# Editing an antibody against ribosomal protein S13

Our target was ribosomal protein S13 from Endopterygota.

Target sequence, whose residues carry no prefix: MKAMGLAPDLPEDLYYLIKKAVAMRKHLERNRKDKDSKFRLMLVESRIHRLTRYYKTKSVLPPNWKYESSTASALVA

Starting antibody Fv, with heavy (H:) and light (L:) chains each numbered sequentially: VH: EVKLDETGGGLVQPGRPMKLSCVASGFDFTIYTMNWVRQSPEKGLEWVAQITHILFGYETYYSDSVKGRFTISRDDSKSSVYLQMNNLRVEDMGIYYCTGSNFGREYWGQGTSVTVSS VL: DVVMTQTPLSLPVSLGDQASISCRSSQSVLAANGTNYLRWYLQKPGQSPKVLIYKASNRASGVPDRFSGSGSGTDFTLKISRVEAEDLGVYFCSQGLYYPITFGGGTKLEIK

Predicted complex (target, then binder):
Amino acid sequence: MKAMGLAPDLPEDLYYLIKKAVAMRKHLERNRKDKDSKFRLMLVESRIHRLTRYYKTKSVLPPNWKYESSTASALVA
Amino acid sequence: EVKLDETGGGLVQPGRPMKLSCVASGFDFTIYTMNWVRQSPEKGLEWVAQITHILFGYETYYSDSVKGRFTISRDDSKSSVYLQMNNLRVEDMGIYYCTGSNFGREYWGQGTSVTVSS
Amino acid sequence: DVVMTQTPLSLPVSLGDQASISCRSSQSVLAANGTNYLRWYLQKPGQSPKVLIYKASNRASGVPDRFSGSGSGTDFTLKISRVEAEDLGVYFCSQGLYYPITFGGGTKLEIK
Repeated sequence: MKAMGLAPDLPEDLYYLIKKAVAMRKHLERNRKDKDSKFRLMLVESRIHRLTRYYKTKSVLPPNWKYESSTASALVA
Repeated sequence: EVKLDETGGGLVQPGRPMKLSCVASGFDFTIYTMNWVRQSPEKGLEWVAQITHILFGYETYYSDSVKGRFTISRDDSKSSVYLQMNNLRVEDMGIYYCTGSNFGREYWGQGTSVTVSS
Repeated sequence: DVVMTQTPLSLPVSLGDQASISCRSSQSVLAANGTNYLRWYLQKPGQSPKVLIYKASNRASGVPDRFSGSGSGTDFTLKISRVEAEDLGVYFCSQGLYYPITFGGGTKLEIK
């Protein structure tokens, strides 16, 4: 017996934050000295981590789910 | 406009393999969990296999009736999901649908027919 | 496996009538997070199934508001407030909480 839906839904707000972070990381690969974008990326990633904890508390995300920027970079920004 | 296009079905003898393909368009395939579901007059709708997406680790799950014989896989660069079916049996015949879900959305293809006949 | 039992098997109606279809699961499909992993589908003749309702009560995009889903746990109902000709076909419920994912046997909605 194993609990699983036809898909666990990735929350849409979390998904869009992840896409934003990926786009900012791609920008920073070309513009390594852009300190403003580095700071904004830190803020976006902080929101991703907080929202992840919230959704884990609500059992919306699996407890072992993690945001990893390397894995997320495969997403189209 | 969302489309899921299944191909690869047809007539096959028992014991032989067949590979189904499903090509997606019109949505971000990389974050959709994909399933194969089959339909026959005798058994109705029957879930076959599932593969999760990149953010959930590409985990695979199978119904007991196909475990060890079928393999689900995906290629995100081609927006495609596959079902490799080995050692086909008469009870495997039916219409095979490719389905995808996320964000409260669910898409189904038109289906591809699999006939297993000696 | 979670068995999904639909009643009735066939439901003749006149256009404009209300229709009500029942789905009962052998185990609760209410998850710890408060979500019922119950879907309703319509399969029109010659077509693949299309989702109408997800999470027991949420209408899928593009589904008219004459369709409503209700229930929790093991007992679920799909209602169509005013049946139209385009609503004819076979309705399926499905649970997605436990593997294997399972479907009901279907309810054929037909005129007269």

All the structures and binding effects described here came from a prediction model, and none from an experiment.

## 1. H:I54T and H:S101E

We began with H:I54T, at a CDR-H2 residue resting against T71, and H:S101E, at a CDR-H3 serine hydrogen-bonded to the L6 backbone.

By the model, this variant was far less likely to bind than the starting design. It had no reliable pose, so we could only speculate that glutamate fitted poorly in the serine's place.

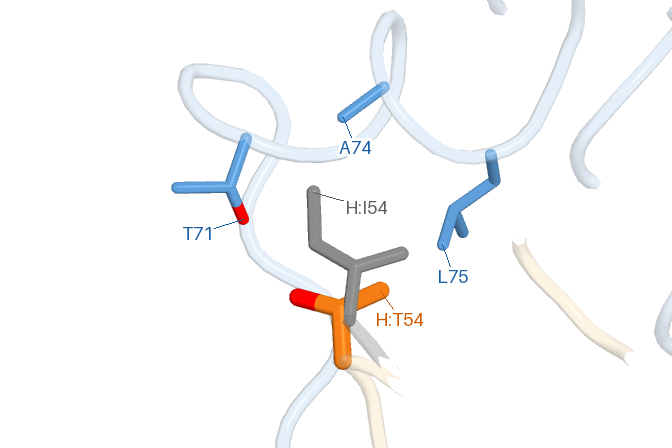
H:I54T near T71, A74 and L75, with the old side chain gray, the new one orange and target residues blue. These views use one predicted model apiece and draw its polar contacts as dashes; the text goes by what most predictions agree on, which may be fewer bonds.

## 2. H:N102Y and L:G96F

Next came H:N102Y in CDR-H3 and L:G96F in CDR-L3. The original residues hydrogen-bonded to the backbones of L10 and G5, respectively.

The pair was predicted to be neutral and was set aside. Tyrosine kept the L10 bond and added packing against D9 and E12, while phenylalanine met L6. However, H:F103 left E12 and Y15, so gains and losses may have cancelled.

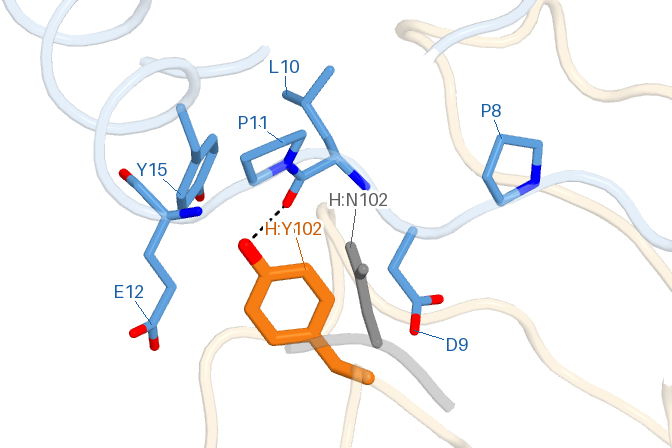
H:N102Y beside the target stretch P8 to E12 and Y15.

## 3. H:I31W, H:N35V, H:F103W and L:L97F

This variant combined H:I31W, H:N35V, H:F103W and L:L97F. Beforehand, H:I31 touched Y15, H:F103 touched E12 and Y15, and H:N35 and L:L97 hydrogen-bonded to the backbones of L6 and M4.

It scored level with the start, which we kept. H:W31 spread across Y15, I18, K19, V22 and L75, but the edited residues' bonds to L6 and M4 disappeared, as did the H:N102 bond to L10. Extra hydrophobic coverage apparently only offset those losses.

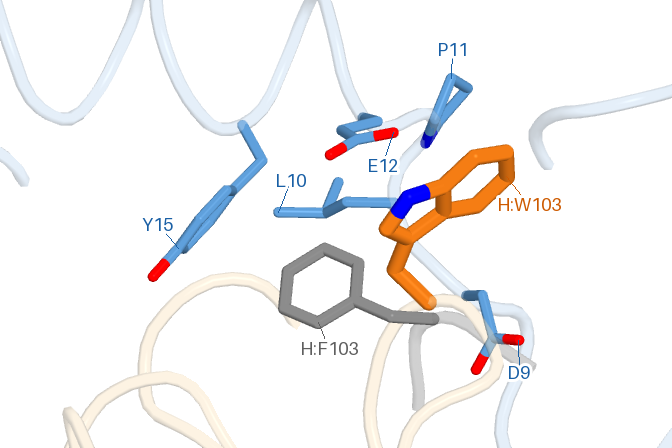
H:F103W with D9, L10, P11, E12 and Y15.

## 4. L:A32R and L:Y99S

L:A32R changed a CDR-L1 residue with no lasting target contact, and L:Y99S replaced a CDR-L3 tyrosine lying against K2 and M4.

The calculation favored this variant, making it the best design so far. Serine still touched M4, while arginine found no steady partner. H:F56 gained A7 and H:F103 gained L10. Perhaps removing the ring let the target's N-terminal loop settle, though an indirect effect of arginine remained possible.

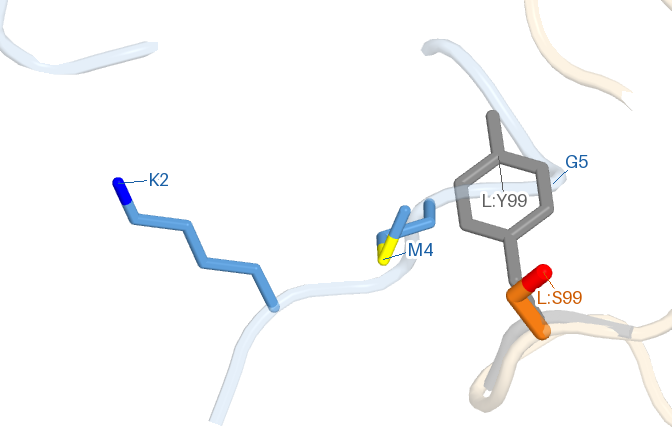
L:Y99S next to K2, M4 and G5.

## 5. H:F103I and L:Y37F

Now consider H:F103I with L:Y37F. H:F103 lay against L10, E12 and Y15 and bonded to D9 through its backbone, while L:Y37 had no stable contact.

The variant underperformed the best design so far in silico. Isoleucine kept the D9 bond but packed against D9 and P11 instead, and H:N102 lost its L10 bond. Since tryptophan had been tolerated here, an aromatic ring plausibly reached the E12 helix better than a short, branched side chain.

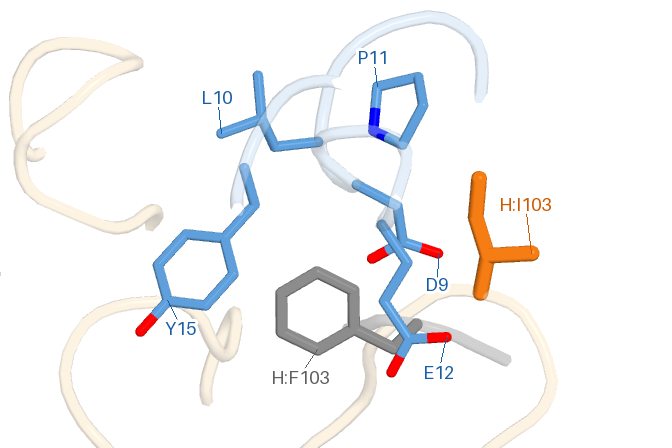
H:F103I among D9, L10, P11, E12 and Y15.

## 6. H:D28G, H:T52N, H:N102D and L:S99N

Here the edits were H:D28G, H:T52N, H:N102D and L:S99N. H:D28 had hydrogen-bonded to Y15 and H:N102 to the L10 backbone; H:T52 grazed A7, and L:S99 touched M4.

Together they were predicted to be strongly deleterious, and no dependable pose emerged. Glycine could not supply the side-chain bond to Y15, and aspartate might have been repelled by D9 or E12, but neither explanation was tested alone.

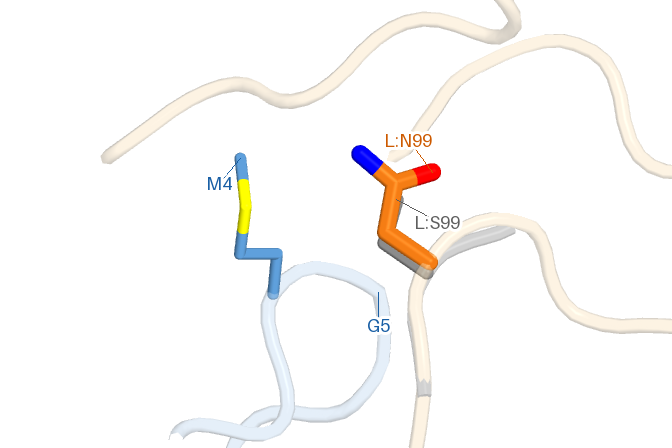
L:S99N near M4 and G5, with the variant superimposed on the earlier design's pose.

## 7. H:T33I and H:F56L

H:T33I altered a CDR-H1 residue that just brushed A7. H:F56L replaced a CDR-H2 ring nestled among A7, P8, L61, P62 and W65.

This pair scored far below the best design so far, with no trustworthy pose. Flat rings pack well against proline and tryptophan, so leucine may have filled that hydrophobic patch poorly. Crowding by isoleucine near A7 was another possibility.

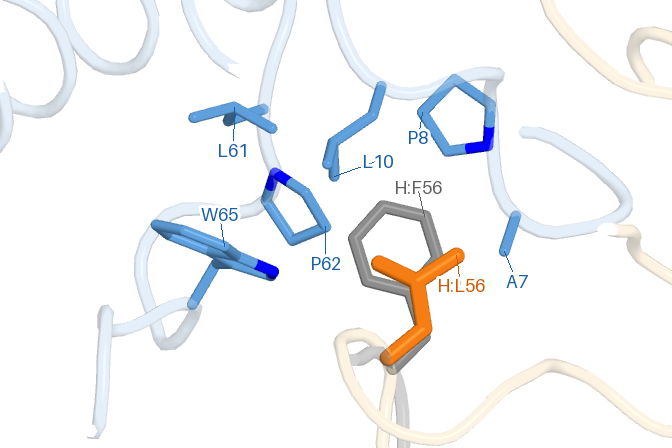
H:F56L amid A7, P8, L10, L61, P62 and W65.

## 8. H:D28S, H:L55F, L:R39G and L:S99A

We then saw H:D28S, H:L55F, L:R39G and L:S99A together. H:D28 bonded to Y15, and H:L55 touched L75 while its backbone bonded to W65. L:S99 contacted M4; L:R39 had no steady partner.

The calculation disfavored the combination. H:F55 reached L10, Y15, I18 and W65, but the pose shifted: H:F56 lost L61, and H:F103 lost E12 and Y15. H:S28 touched Y15 without a hydrogen bond. The larger ring may have won its contacts at other residues' expense.

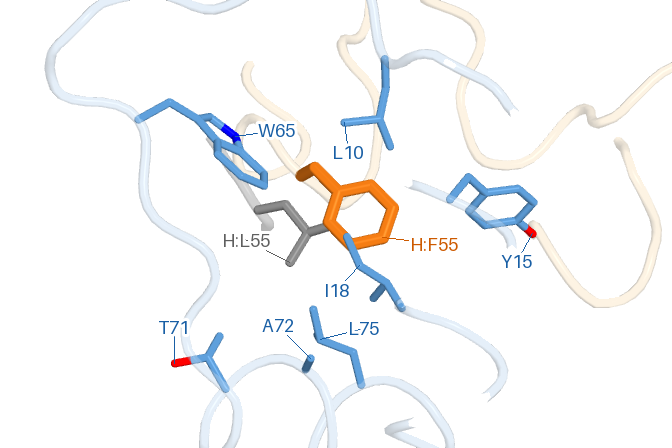
H:L55F with L10, Y15, I18, W65, T71, A72 and L75.

## 9. H:N35H and L:L97I

H:N35H and L:L97I changed two loosely engaged residues. H:N35 by now had no persistent contact, and L:L97 only skimmed K2, A3, M4 and L6.

The model found the variant about as likely to bind, and it was not retained. Histidine packed against L6, and L:I97 and L:G96 formed backbone bonds with G5 and L6. The contacts did not explain why these additions brought no advantage.

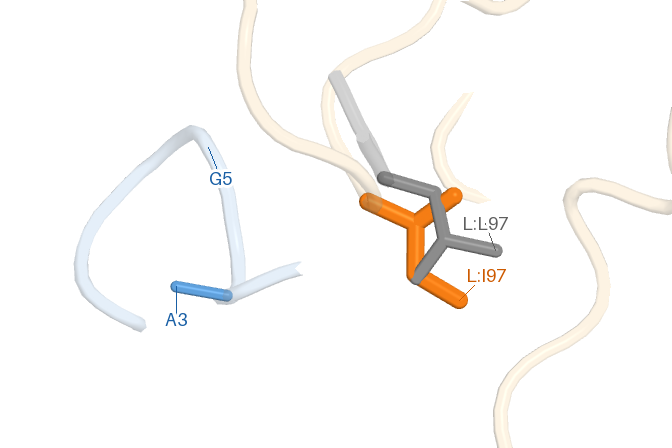
L:L97I alongside A3 and G5.

## 10. H:D28E and H:T30I

In CDR-H1, H:D28E lengthened the acid bonded to Y15, and H:T30I replaced a threonine that grazed L75.

These edits were predicted to be beneficial and were carried forward. Glutamate kept the Y15 bond, packed against that tyrosine and formed a salt bridge with K19, presumably helped by its extra methylene. Isoleucine offered a nonpolar surface to A74. Either could have supplied the gain.

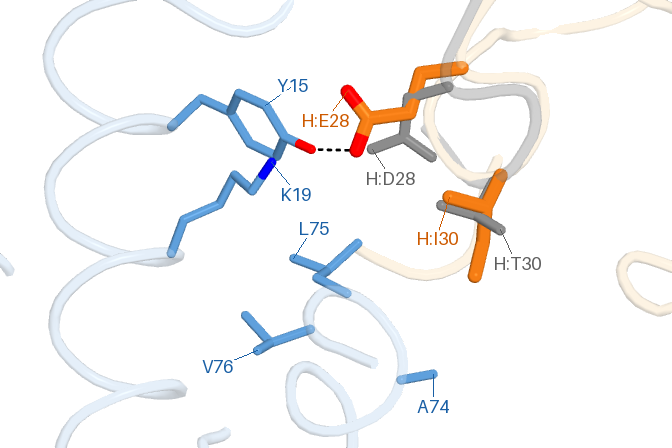
H:D28E and H:T30I facing Y15, K19, A74, L75 and V76.

## 11. H:N102Q and L:I101R

H:N102Q extended the amide bonded to the L10 backbone, while L:I101R put a charge where isoleucine had packed against L6.

The variant outperformed the best design so far in silico and took its place. Glutamine preserved the bond and added packing against D9 and L10; arginine scarcely touched L6. H:W47 and H:Q50 also engaged G5. The longer amide may have seated the target loop better, although arginine's share was unknown.

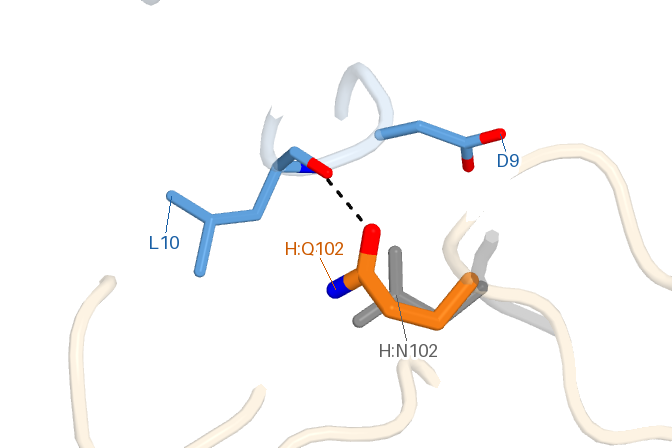
H:N102Q against D9 and L10.

## 12. H:Q102N and L:S99Y

H:Q102N and L:S99Y restored two starting residues. Glutamine had been gripping D9 and L10, and serine was now both touching M4 and bonding to its backbone.

The model judged this variant less likely to bind. Asparagine retained only the L10 bond, tyrosine merely brushed the N-terminal loop, and H:W47 and H:Q50 released G5. That supported keeping glutamine and serine without separating their contributions.

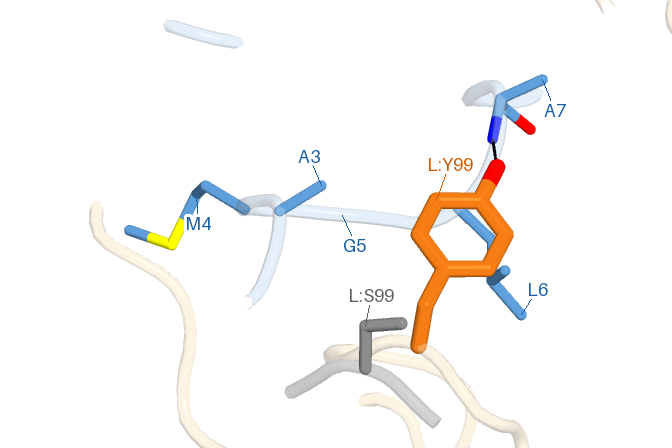
L:S99Y beside A3, M4, G5, L6 and A7.

## 13. L:G96R and L:Y98Q

L:G96R and L:Y98Q changed two CDR-L3 residues that made only glancing contact with L6.

The predicted effect was neutral, so the best design so far stayed. Both replacements remained marginal to L6, and H:I31 picked up L10. These side chains seemed to contribute little in this pose.

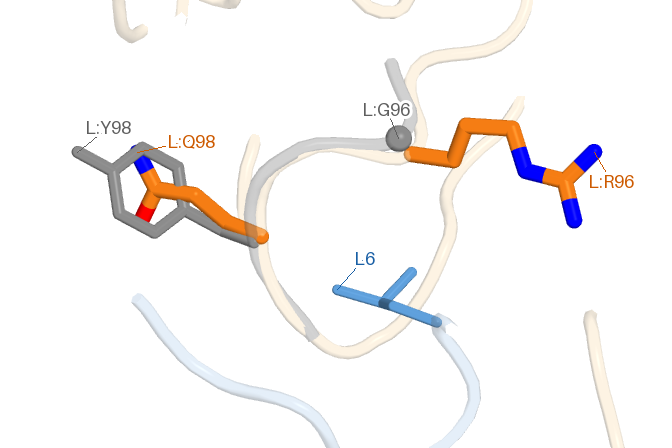
L:Y98Q and L:G96R near L6.

## 14. H:I31V, H:L55I, H:F56V and L:G96Y

This set comprised H:I31V, H:L55I, H:F56V and L:G96Y. H:I31 touched Y15, and L:G96 grazed L6. H:L55 bonded to W65 and contacted L10, Y15, A72 and L75, while H:F56 covered P8, L10, L61, P62 and W65.

The calculation heavily disfavored it. H:V56 held only W65, and H:I55 traded its W65 bond for one to the E68 backbone. H:V31 kept Y15, while L:Y96 had no steady contact. As in variant 7, losing the H:F56 ring was a likely, though unisolated, cause.

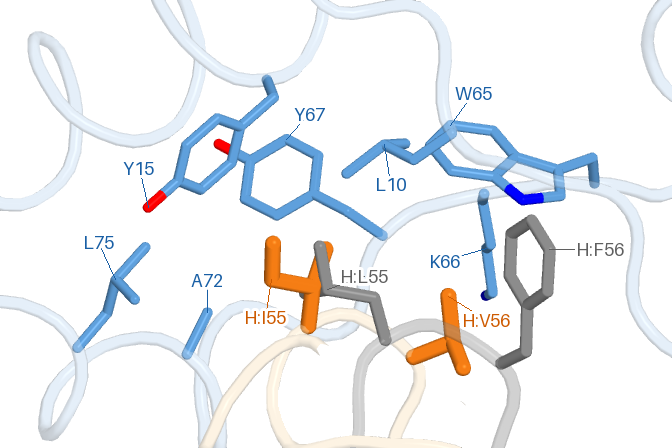
H:L55I and H:F56V with L10, Y15, W65, K66, Y67, A72 and L75.

## 15. H:T33E and L:R101S

H:T33E and L:R101S replaced residues that lightly touched A7 and L6, respectively.

The variant scored below the best design so far. Glutamate skimmed L6 and A7, and serine made no lasting contact. H:Y61 lost G5, and L:S99 lost its M4 bond. An unpaired charge beside nonpolar residues may have unsettled the loop, or the arginine may have mattered indirectly.

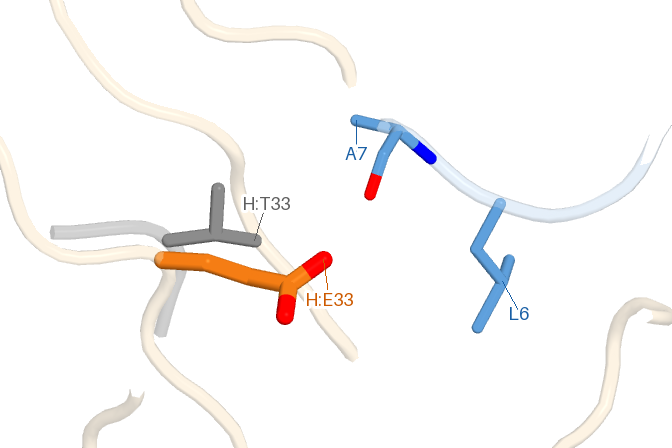
H:T33E close to L6 and A7.

## 16. H:Y58L, H:G104D, L:L97N and L:Y98Q

Next were H:Y58L, H:G104D, L:L97N and L:Y98Q. H:Y58 had no stable contact, and H:G104 bonded to D9 through its backbone. Both light-chain residues brushed L6, with L:L97 also grazing A3.

By the model, this variant was more likely to bind, and all its edits were kept. H:D104 preserved the backbone bond but placed a negative charge near D9, normally a cost. Elsewhere, H:I31 gained L10, H:F103 bonded to D9 and L:N33 bonded to the S59 backbone. The edited residues' own contacts did not explain the gain.

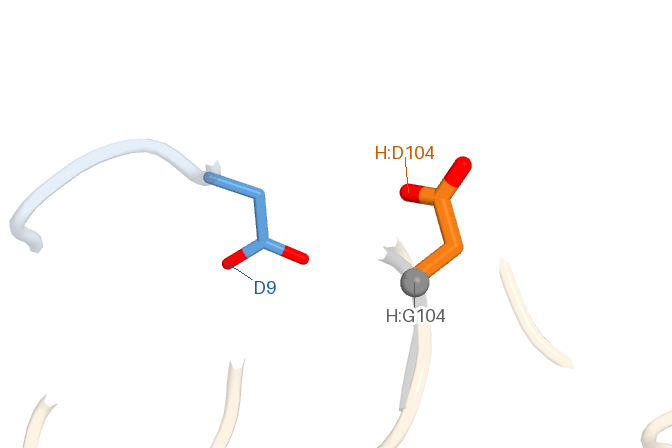
H:G104D next to D9.

## 17. H:I30V, H:L55I, H:Q102T and L:Y37Q

Here we had H:I30V, H:L55I, H:Q102T and L:Y37Q. H:I30 touched L75; H:L55 contacted I18, T71 and A72 and bonded to W65. H:Q102 held D9 and L10, and L:Y37 had no regular partner.

The variant fell far below the best design so far in silico, and its pose was unresolved. Shorter or differently branched side chains may have weakened several contacts together. H:L55I had also appeared in variant 14, but never alone.

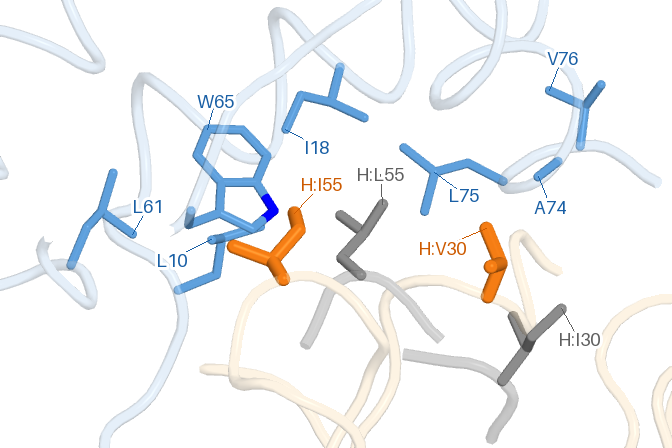
H:L55I and H:I30V with L10, I18, L61, W65, A74, L75 and V76.

## What this target wants from a binder

The best design overall was variant 16, which also carried the edits of variants 4, 10 and 11. It scored far above the start, with a confidently predicted interface.

Its sequence was: VH: EVKLDETGGGLVQPGRPMKLSCVASGFEFIIYTMNWVRQSPEKGLEWVAQITHILFGLETYYSDSVKGRFTISRDDSKSSVYLQMNNLRVEDMGIYYCTGSQFDREYWGQGTSVTVSS VL: DVVMTQTPLSLPVSLGDQASISCRSSQSVLARNGTNYLRWYLQKPGQSPKVLIYKASNRASGVPDRFSGSGSGTDFTLKISRVEAEDLGVYFCSQGNQSPRTFGGGTKLEIK

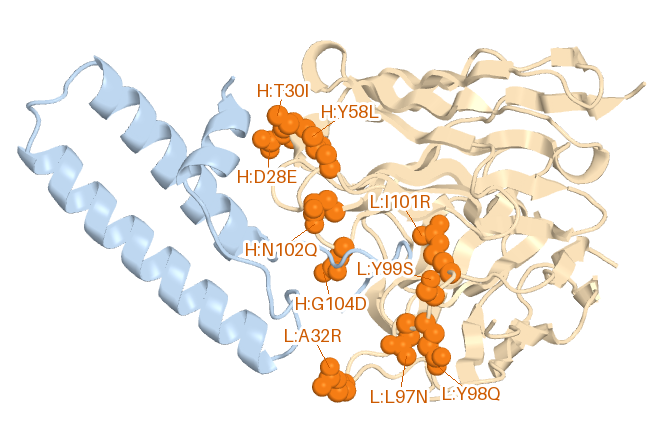
The final complex, with the target pale blue, the binder pale orange and side chains that differ from the start shown as orange spheres.

The predictions favored hydrophobic packing from CDR-H2: an aromatic H:F56 against P8, L10, P62 and W65, and H:L55 against I18, T71 and A72. On the Y15 helix, they favored a long acid, H:E28, reaching Y15 and K19, with nonpolar H:I31 and aromatic H:F103 alongside. Nearby, H:I30 covered L75.

Along the N-terminal loop, the favored designs used polar side chains to bond to exposed backbone: small L:S99 to M4, H:Q50 to G5 and A7, and the long amide of H:Q102 to L10. The backbones of H:F103 and H:D104 held D9.

The calculation disfavored variants that removed the rings of H:F56 or H:F103, replaced H:L55, stripped the acid from H:E28's position, or enlarged H:T33 or H:S101. Every edit came with others, so these remained inferences, and additional contacts alone did not guarantee better predicted binding.